# Antibody variants against an ABM domain-containing protein

The target, an ABM domain-containing protein: MLTRVVRMTFQEDKVEEFLENFHANKEKIRNFPGCHHLELWQDENFKNIFMTYSFWDDEAALNQYRDSELFKSVWAVTKPLFAEKPSAFSAKKMVELP

The starting antibody Fv (numbered sequentially along each chain, with H: marking heavy, L: light and no prefix the target): VH: QVQLVQSGAEVKKPGASVKVSCKASGYIFTVYSIHWVRQAPGQGLEWMGRIIIEIGFPKYAPRLQDRVTMTRDTSTSTVYMELSSLRSEDTAVYYCARIPNLIPLGEDVWGQGTTVTVSS VL: DVVMTQSPLSLPVTLGQPASISCKSSQSLVNNGGDNDLNWFQQRPGQSPRRLIYKASNRDSGVPDRFSGSGSGTDFTLKISRVEAEDVGVYYCMQMLKFPYTFGQGTRLEIK

The two are predicted to dock like this:
Amino acid sequence: MLTRVVRMTFQEDKVEEFLENFHANKEKIRNFPGCHHLELWQDENFKNIFMTYSFWDDEAALNQYRDSELFKSVWAVTKPLFAEKPSAFSAKKMVELP
Amino acid sequence: QVQLVQSGAEVKKPGASVKVSCKASGYIFTVYSIHWVRQAPGQGLEWMGRIIIEIGFPKYAPRLQDRVTMTRDTSTSTVYMELSSLRSEDTAVYYCARIPNLIPLGEDVWGQGTTVTVSS
Amino acid sequence: DVVMTQSPLSLPVTLGQPASISCKSSQSLVNNGGDNDLNWFQQRPGQSPRRLIYKASNRDSGVPDRFSGSGSGTDFTLKISRVEAEDVGVYYCMQMLKFPYTFGQGTRLEIK
Repeated sequence: MLTRVVRMTFQEDKVEEFLENFHANKEKIRNFPGCHHLELWQDENFKNIFMTYSFWDDEAALNQYRDSELFKSVWAVTKPLFAEKPSAFSAKKMVELP
Repeated sequence: QVQLVQSGAEVKKPGASVKVSCKASGYIFTVYSIHWVRQAPGQGLEWMGRIIIEIGFPKYAPRLQDRVTMTRDTSTSTVYMELSSLRSEDTAVYYCARIPNLIPLGEDVWGQGTTVTVSS
Repeated sequence: DVVMTQSPLSLPVTLGQPASISCKSSQSLVNNGGDNDLNWFQQRPGQSPRRLIYKASNRDSGVPDRFSGSGSGTDFTLKISRVEAEDVGVYYCMQMLKFPYTFGQGTRLEIK
């Protein structure tokens, strides 16, 4: 199980457009083959900073999503809304406590 | 059906405040912003501000920023616009509107308008 | 603030004839994605406004195909290919590129 985190900083006057686009596509992303979990987080201090937190079967499943028409269409709308270049990383869960 | 239903007409004196409500139905309230637009008699449209419902985040027109407050109650699917220190020039019809930025999210929807009359 | 200037302000038109409304902005409306954040609204007598066109040239669902929008940057046009009686009303352009969002003055379309 691969964990993917993407951190995005939006132009303040484009937060609304980002949220609309996310809600329009969240079910399609969550149901994409190999996706097991999807969350959207907002930074506690900065209203224009958001993170997605998702689980994928493996790196191949994530790459199939990132190469998909779904991802390309979502990203084409999202990318112009950034104030800063986004950051992202993938991780493997080593320990989980109750 | 998608609707925005506004509170009734108000008559106010200069210096008072007015609070107009806008109740949404027929769609997922939290996924859209609500804009407020007013129209003085015989005049054009003036954007007053909008509130991002999901996060409760308003943005106001600078001309009105010191006097306007927009809030929402997600439990009743209702948006409020309060305008304080009323002047005769605030006499207008006040509209709430859902104006999506992306077509997949649907068409625009406007309330029926609320007439606010400010007179001594 | 972005100033939106419409012309003409009054537009008498013969039924069945074309109509054209100009909207000019005081600065470019092109966003970072290359779209123009310019909308057109119609307000029929006694009614709330209704969006016709979004992003300069895209017709909203249910809007007749006789309405079209064009233009980019600072110069925009709304056209009605054949005016019908139901088209009477006031037409507004609105920029949604940067706060505060602003409308043009309105163009009153009437049948002569």

Every structure and binding outcome described here is computed rather than measured.

## 1. L:G33N

Is L:G33N an improvement on the starting design?

Prediction: No, a step backward. L:Gly33 grazes Pro80, and asparagine adds only faint contact with Ala76 and Val77. Meanwhile H:Val31 leaves His23, and H:Asn101 loses Glu16 and Glu17, suggesting that bulk here disturbs the wider fit. The start remains the template, the best design so far, on which each variant is built.

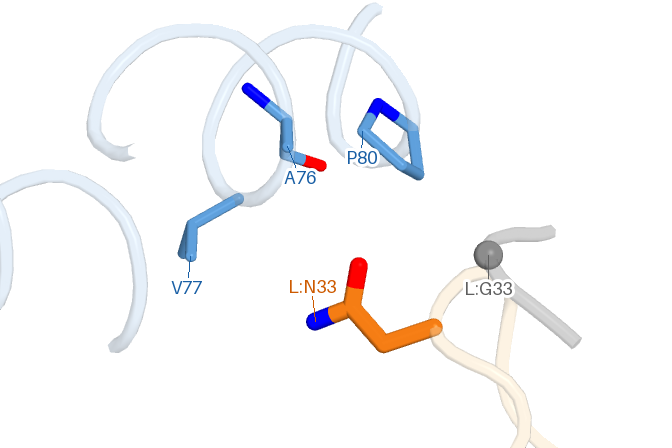
L:G33N beside Ala76, Val77 and Pro80, with the old side chain gray, the new one orange and target residues blue. Each close-up shows one of several predicted models, with close polar atoms joined by dashes; the text goes by what most predictions agree on, which may be fewer bonds.

## 2. H:P100D and H:L102V

Do H:P100D and H:L102V compromise recognition of the target?

Prediction: Yes, severely. In the template, H:Pro100 brushes Glu20, while H:Leu102 rests against Glu20, Asn21 and Val77. The variant cannot be placed reliably. An aspartate near Glu20 may be repelled, but either swap could be responsible.

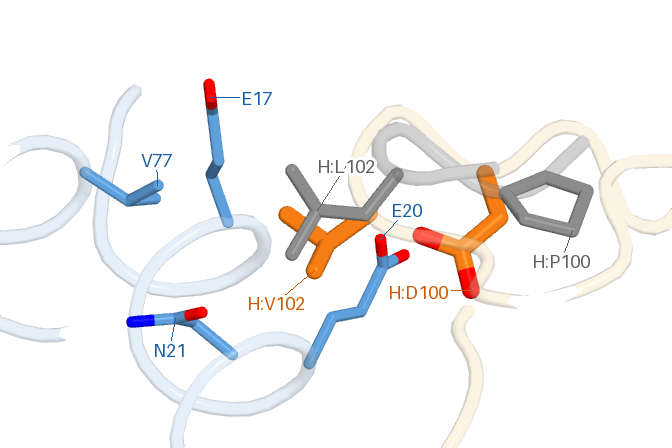
H:P100D and H:L102V overlaid on the earlier pose, with Glu17, Glu20, Asn21 and Val77.

## 3. L:N32M

Is L:N32M harmful or helpful?

Prediction: Harmful, apparently. Methionine still lies against Pro80 but lacks asparagine's hydrogen bond to that residue's backbone, and H:Val31 loses His23. Nonpolar contact alone seems insufficient here.

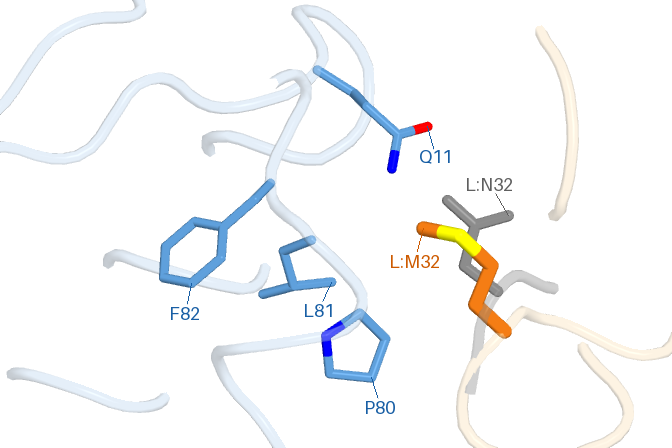
L:N32M with Gln11, Pro80, Leu81 and Phe82.

## 4. H:V31R and L:K98A

Do H:V31R and L:K98A improve on the template?

Prediction: No, the variant is roughly equal and is set aside. H:Arg31 keeps valine's contact with His23 but brings a positive charge close to Lys26. L:Ala98 skims Asp13 as the lysine does, and L:Tyr101 gains a hydrogen bond to the Asp13 backbone. Repulsion and the new bond may cancel.

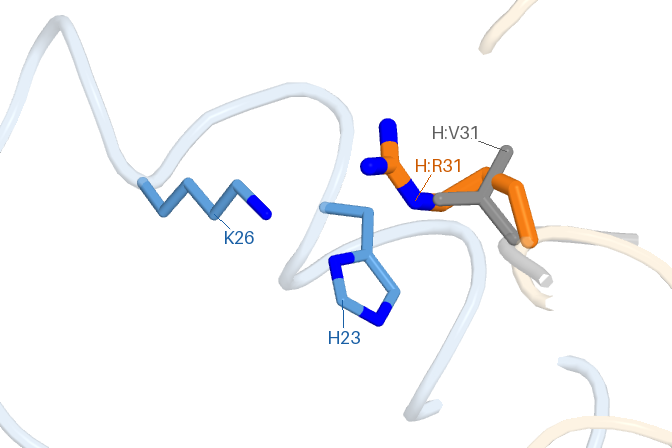
H:V31R with His23 and Lys26.

## 5. H:E54A and L:G33S

Do H:E54A and L:G33S compromise recognition?

Prediction: Yes, recognition suffers. H:Glu54 lies against His23 and hydrogen-bonds to it, whereas alanine bonds through its backbone to Gln42. L:Ser33 loses glycine's light touch on Pro80. The antibody shifts, gaining contact with Leu19 and Glu20 through CDR-H1, but H:Arg50 and H:Ile52 part from Glu16, and H:Phe57 from Lys47. These losses, which include a salt bridge, probably outweigh the gains.

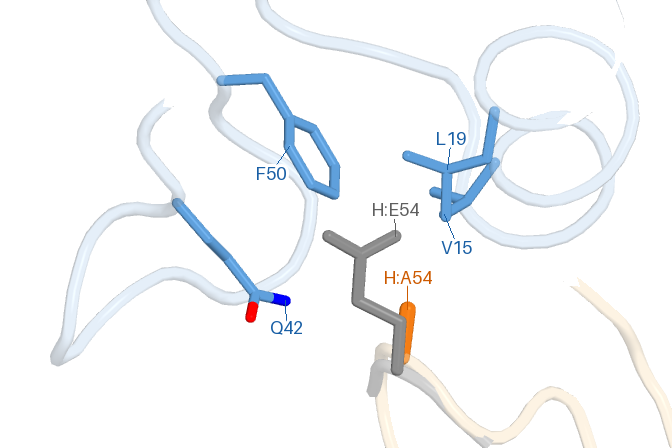
H:E54A with Val15, Leu19, Gln42 and Phe50, the old binder overlaid on the new pose.

## 6. H:L105V and L:L97R

Are H:L105V and L:L97R harmful or helpful?

Prediction: Harmful, it seems. H:Leu105 reaches Glu20 and Ala24, which the shorter valine does not. L:Leu97 only brushes Asp13 and Lys14, and arginine puts a like charge beside that lysine. H:Ile55 gains Leu19 and H:Phe57 gains Val15, but H:Val31 loses His23 and H:Asn101 loses Glu16 and Glu17. Lost reach and repulsion are both plausible causes.

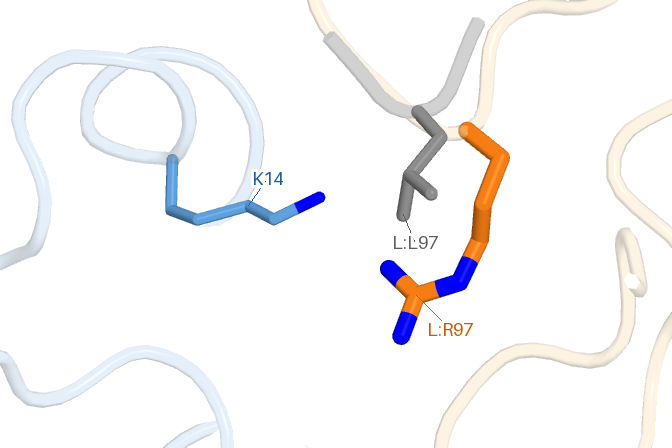
L:L97R with Lys14.

## 7. H:V31E and H:N101M

Is the variant with H:V31E and H:N101M better than the template?

Prediction: Yes, an improvement. H:Glu31 retains the His23 contact and adds a salt bridge to Lys26. H:Met101 gives up asparagine's hydrogen bond to Glu16 but lies along Glu16, Glu17 and Glu20, keeping its backbone bond to Glu20. H:His35 now hydrogen-bonds to Glu16. Methionine may suit the nonpolar stems of these glutamates, though neither swap is tested alone. Both enter the template.

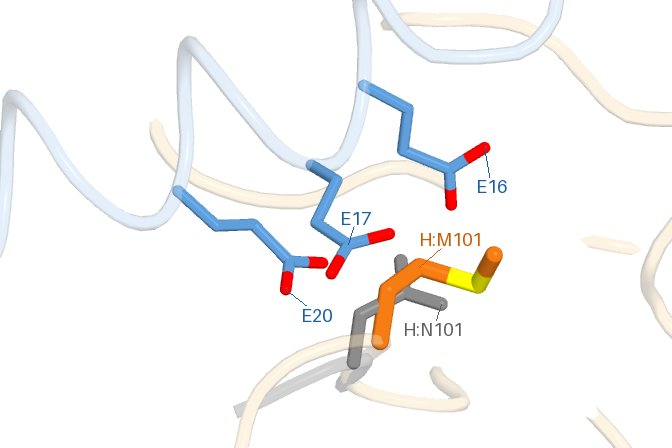
H:N101M with Glu16, Glu17 and Glu20.

## 8. H:E54I and L:N32R

Do H:E54I and L:N32R compromise recognition?

Prediction: Yes, badly. Isoleucine cannot reproduce the hydrogen bond between H:Glu54 and His23, and only grazes Leu19 and His23. L:Arg32 keeps asparagine's contact with Pro80, adding Gln11 and a hydrogen bond to the Phe82 backbone. The loosened hold on His23 is the likelier cause.

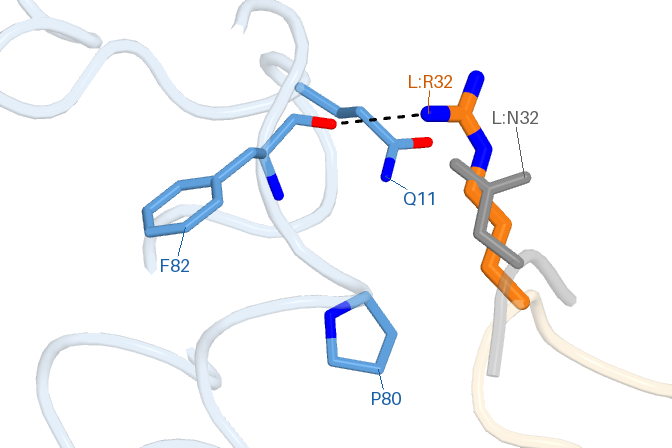
L:N32R with Gln11, Pro80 and Phe82.

## 9. H:Y32D and L:Y101D

Do H:Y32D and L:Y101D harm or help?

Prediction: They apparently do great harm. In the template, H:Tyr32 lightly touches Glu20 and L:Tyr101 lightly touches Asp13. The variant has no dependable modelled position. Both swaps replace an aromatic ring with an acid near a target acid, so repulsion is a reasonable inference.

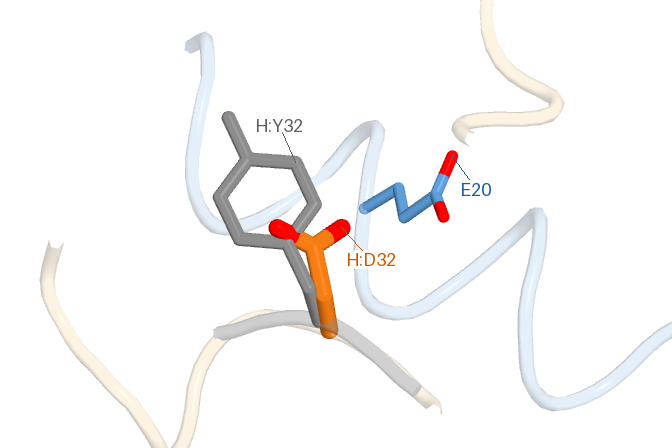
H:Y32D overlaid on the earlier pose, with Glu20.

## 10. H:E31L and H:L102S

Do H:E31L and H:L102S improve on the template?

Prediction: No, roughly equal, so the template stays. H:Leu31 keeps His23 but forfeits the Lys26 salt bridge. H:Ser102 retains the backbone bond to Glu20 and contact with Glu20 and Asn21, while losing Glu17 and Val77. H:Met101 and H:Leu105 also stop packing against Glu20. The contacts do not explain why these losses cost so little.

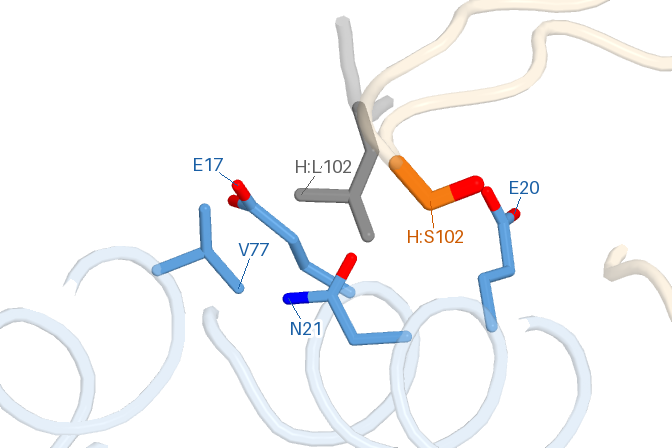
H:L102S with Glu17, Glu20, Asn21 and Val77.

## 11. H:P100V and L:N32R

Do H:P100V and L:N32R compromise recognition?

Prediction: No, recognition is essentially unaffected. H:Val100 skims Glu20 just as proline does. L:Arg32 again adds Gln11 and the Phe82 backbone bond to the Pro80 contact, without net benefit, and the template is unchanged. Arginine being tolerated here points toward H:E54I as the problem in variant 8.

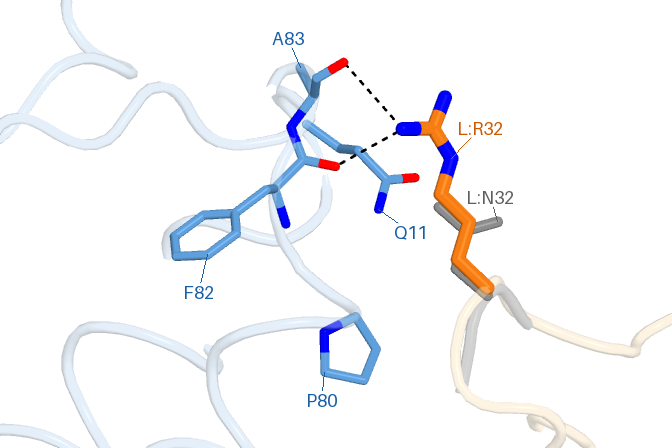
L:N32R with Gln11, Pro80, Phe82 and Ala83.

## 12. L:N32V

Is L:N32V harmful or helpful?

Prediction: Harmful, apparently. In this template asparagine simply rests against Pro80, and so does valine, so the contacts offer no explanation. Together with the methionine and arginine variants, the result suggests a preference for a side chain able to donate hydrogen bonds.

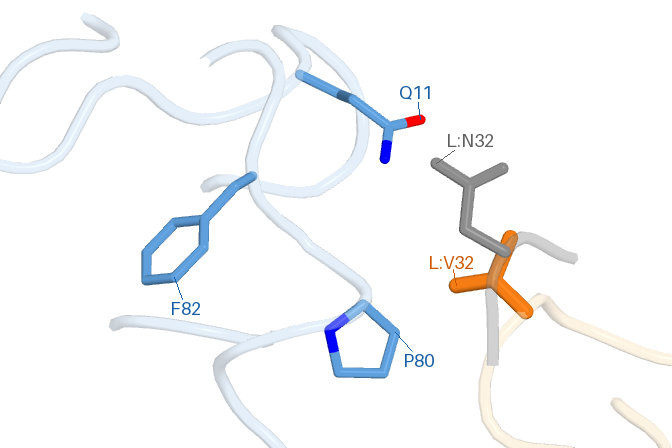
L:N32V with Gln11, Pro80 and Phe82.

## 13. H:S33R and H:M101H

Are H:S33R and H:M101H an improvement on the template?

Prediction: No, a large step backward. In the template, H:Ser33 hydrogen-bonds to Glu16 and H:Met101 spans Glu16, Glu17 and Glu20. No trustworthy complex emerges for the variant. Arginine's charge should suit Glu16, but its bulk may not fit, and histidine may be a poor substitute for flexible methionine.

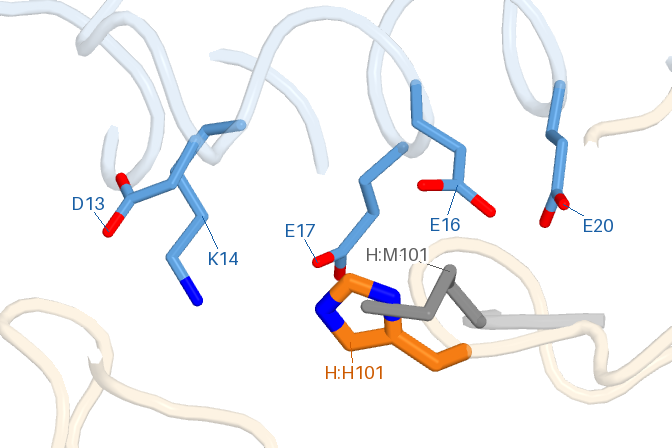
H:M101H overlaid on the earlier pose, with Asp13, Lys14, Glu16, Glu17 and Glu20.

## 14. H:F57W

Does H:F57W compromise recognition of the target?

Prediction: No, recognition improves. Phenylalanine leans on Lys47, while tryptophan reaches Glu12 and Val15 as well. The larger ring probably covers more nonpolar surface, including the stems of the charged side chains. This swap joins the template.

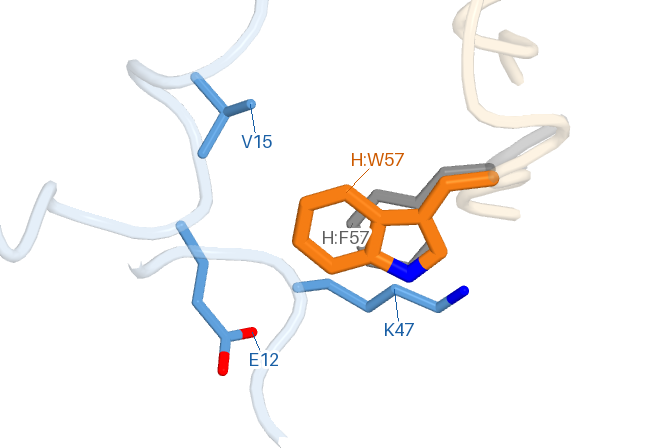
H:F57W with Glu12, Val15 and Lys47.

## 15. H:M101F and H:L102N

Are H:M101F and H:L102N harmful or helpful?

Prediction: Neither, apparently, and they are not kept. H:Phe101 preserves methionine's contact with Glu16 and Glu17 and the backbone bond to Glu20, but no longer packs against Glu20. H:Asn102 trades leucine's broad packing and backbone bond for a hydrogen bond to Asn21, which may compensate.

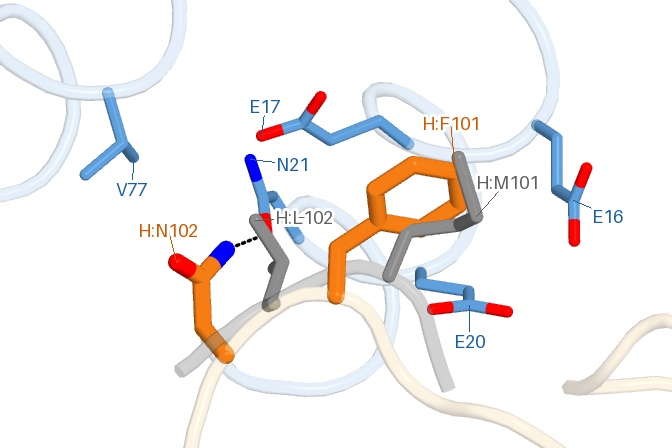
H:M101F and H:L102N with Glu16, Glu17, Glu20, Asn21 and Val77.

## 16. H:S33G and H:P100V

Do H:S33G and H:P100V improve on the template?

Prediction: Yes, and both are carried forward. Glycine gives up serine's hydrogen bond and now hardly meets Glu16, while valine, like proline, grazes Glu20. The gains appear elsewhere: H:Tyr32 settles against Glu20, H:His35 against Glu16 and H:Leu105 against Ala24. Together the swaps may let the loops sit more snugly on the target helix.

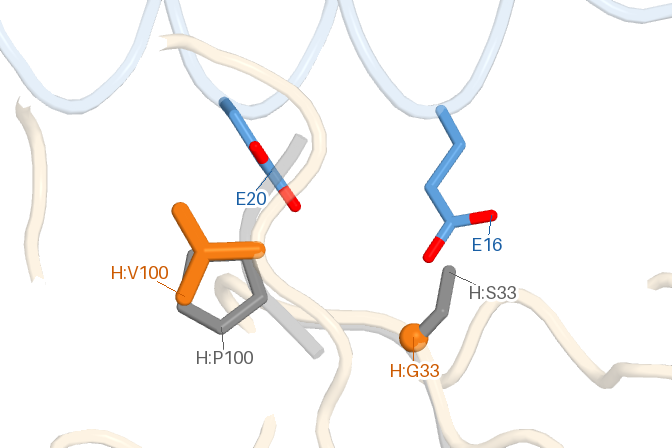
H:S33G and H:P100V with Glu16 and Glu20.

## 17. L:K55F and L:K98R

Do L:K55F and L:K98R compromise recognition?

Prediction: Yes, recognition is compromised. L:Lys55 has faint contact with Glu17, which phenylalanine loses, while L:Arg98 brushes Asp13 much as lysine does. These small changes explain little. L:Lys55 forms a salt bridge with Glu17 in the starting design, so its charge may still matter.

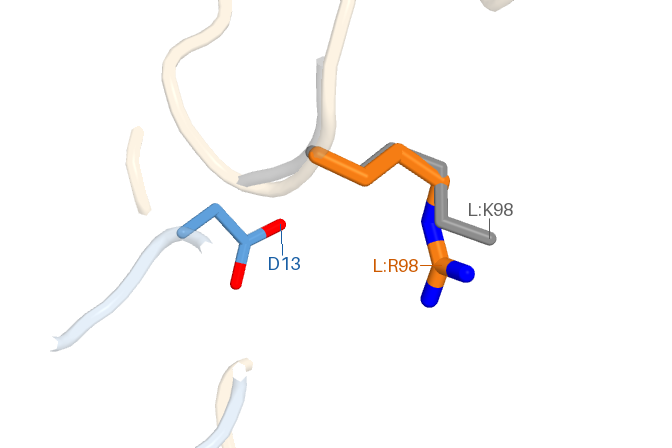
L:K98R with Asp13.

## 18. H:G56D and L:D60F

Are H:G56D and L:D60F harmful or helpful?

Prediction: Helpful, apparently, and both are kept. H:Gly56 makes no lasting contact, whereas aspartate just reaches Lys47. Its neighbor H:Ile55 gains Leu19 and a backbone hydrogen bond to Lys47, although H:Leu105 leaves Ala24. Neither L:Asp60 nor L:Phe60 steadily meets the target. Attraction to Lys47 may draw CDR-H2 in, but the swaps' effects cannot be separated.

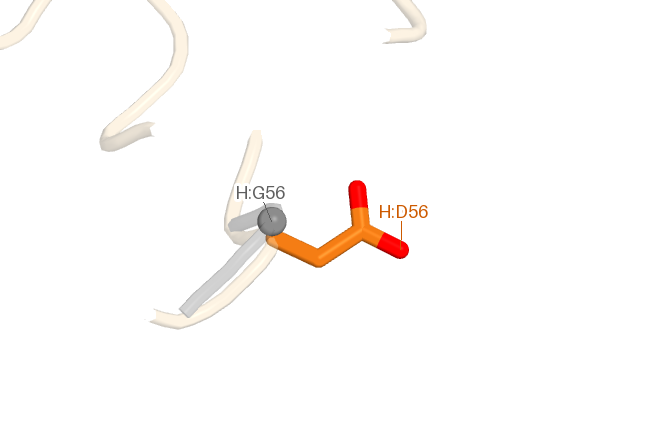
H:G56D, with no target residue near enough to be drawn.

## The resulting design

The best design overall carries H:V31E, H:S33G, H:G56D, H:F57W, H:P100V, H:N101M and L:D60F. It is predicted to be far better than the start, with a confidently modelled interface.

Its sequence: VH: QVQLVQSGAEVKKPGASVKVSCKASGYIFTEYGIHWVRQAPGQGLEWMGRIIIEIDWPKYAPRLQDRVTMTRDTSTSTVYMELSSLRSEDTAVYYCARIVMLIPLGEDVWGQGTTVTVSS VL: DVVMTQSPLSLPVTLGQPASISCKSSQSLVNNGGDNDLNWFQQRPGQSPRRLIYKASNRFSGVPDRFSGSGSGTDFTLKISRVEAEDVGVYYCMQMLKFPYTFGQGTRLEIK

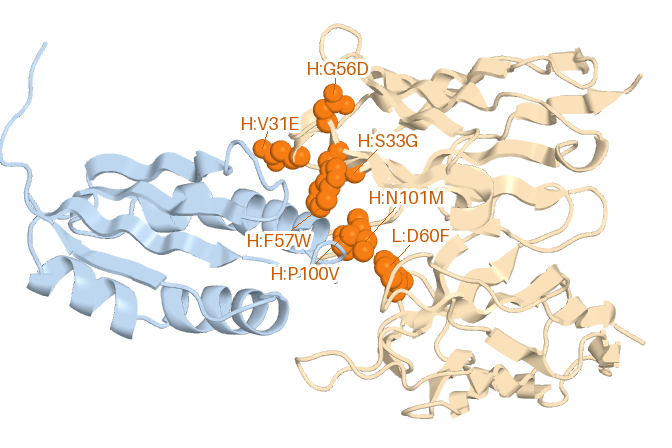
The final complex, with the target pale blue, the binder pale orange and side chains that differ from the start as orange spheres.

## What this target wants from a binder

The predictions favor a close fit to the helix bearing Glu16, Glu17 and Glu20. Glu16 takes a salt bridge from H:Arg50 and a hydrogen bond from H:His35. H:Tyr32, H:Ile52, H:Met101, H:Leu102 and H:Leu105 supply largely nonpolar packing, and the CDR-H3 backbone bonds to Glu20. Positions H:101 and H:102 tolerate some variety, and H:Gly33 paired with H:Val100 does well.

Around that core, the models favor a large aromatic at H:57, a hydrogen-bonding glutamate at H:54 for His23, and a polar donor at L:32 near Pro80. H:Ile55 covers Leu19 and Gln42, and L:Phe99 covers Asp13. Opposite charges line the edges: H:Lys59 with Glu12, L:Asp37 with Lys14, and H:Glu31 with Lys26, though that last pair appears dispensable.

The predictions disfavor nonpolar swaps at L:32 and asparagine in place of L:Gly33. On the less certain evidence of paired swaps, they also argue against new acids facing Asp13 or Glu20, positive charge beside Lys14, bulk at H:33, a shorter side chain at H:105, and removing H:Glu54 or L:Lys55.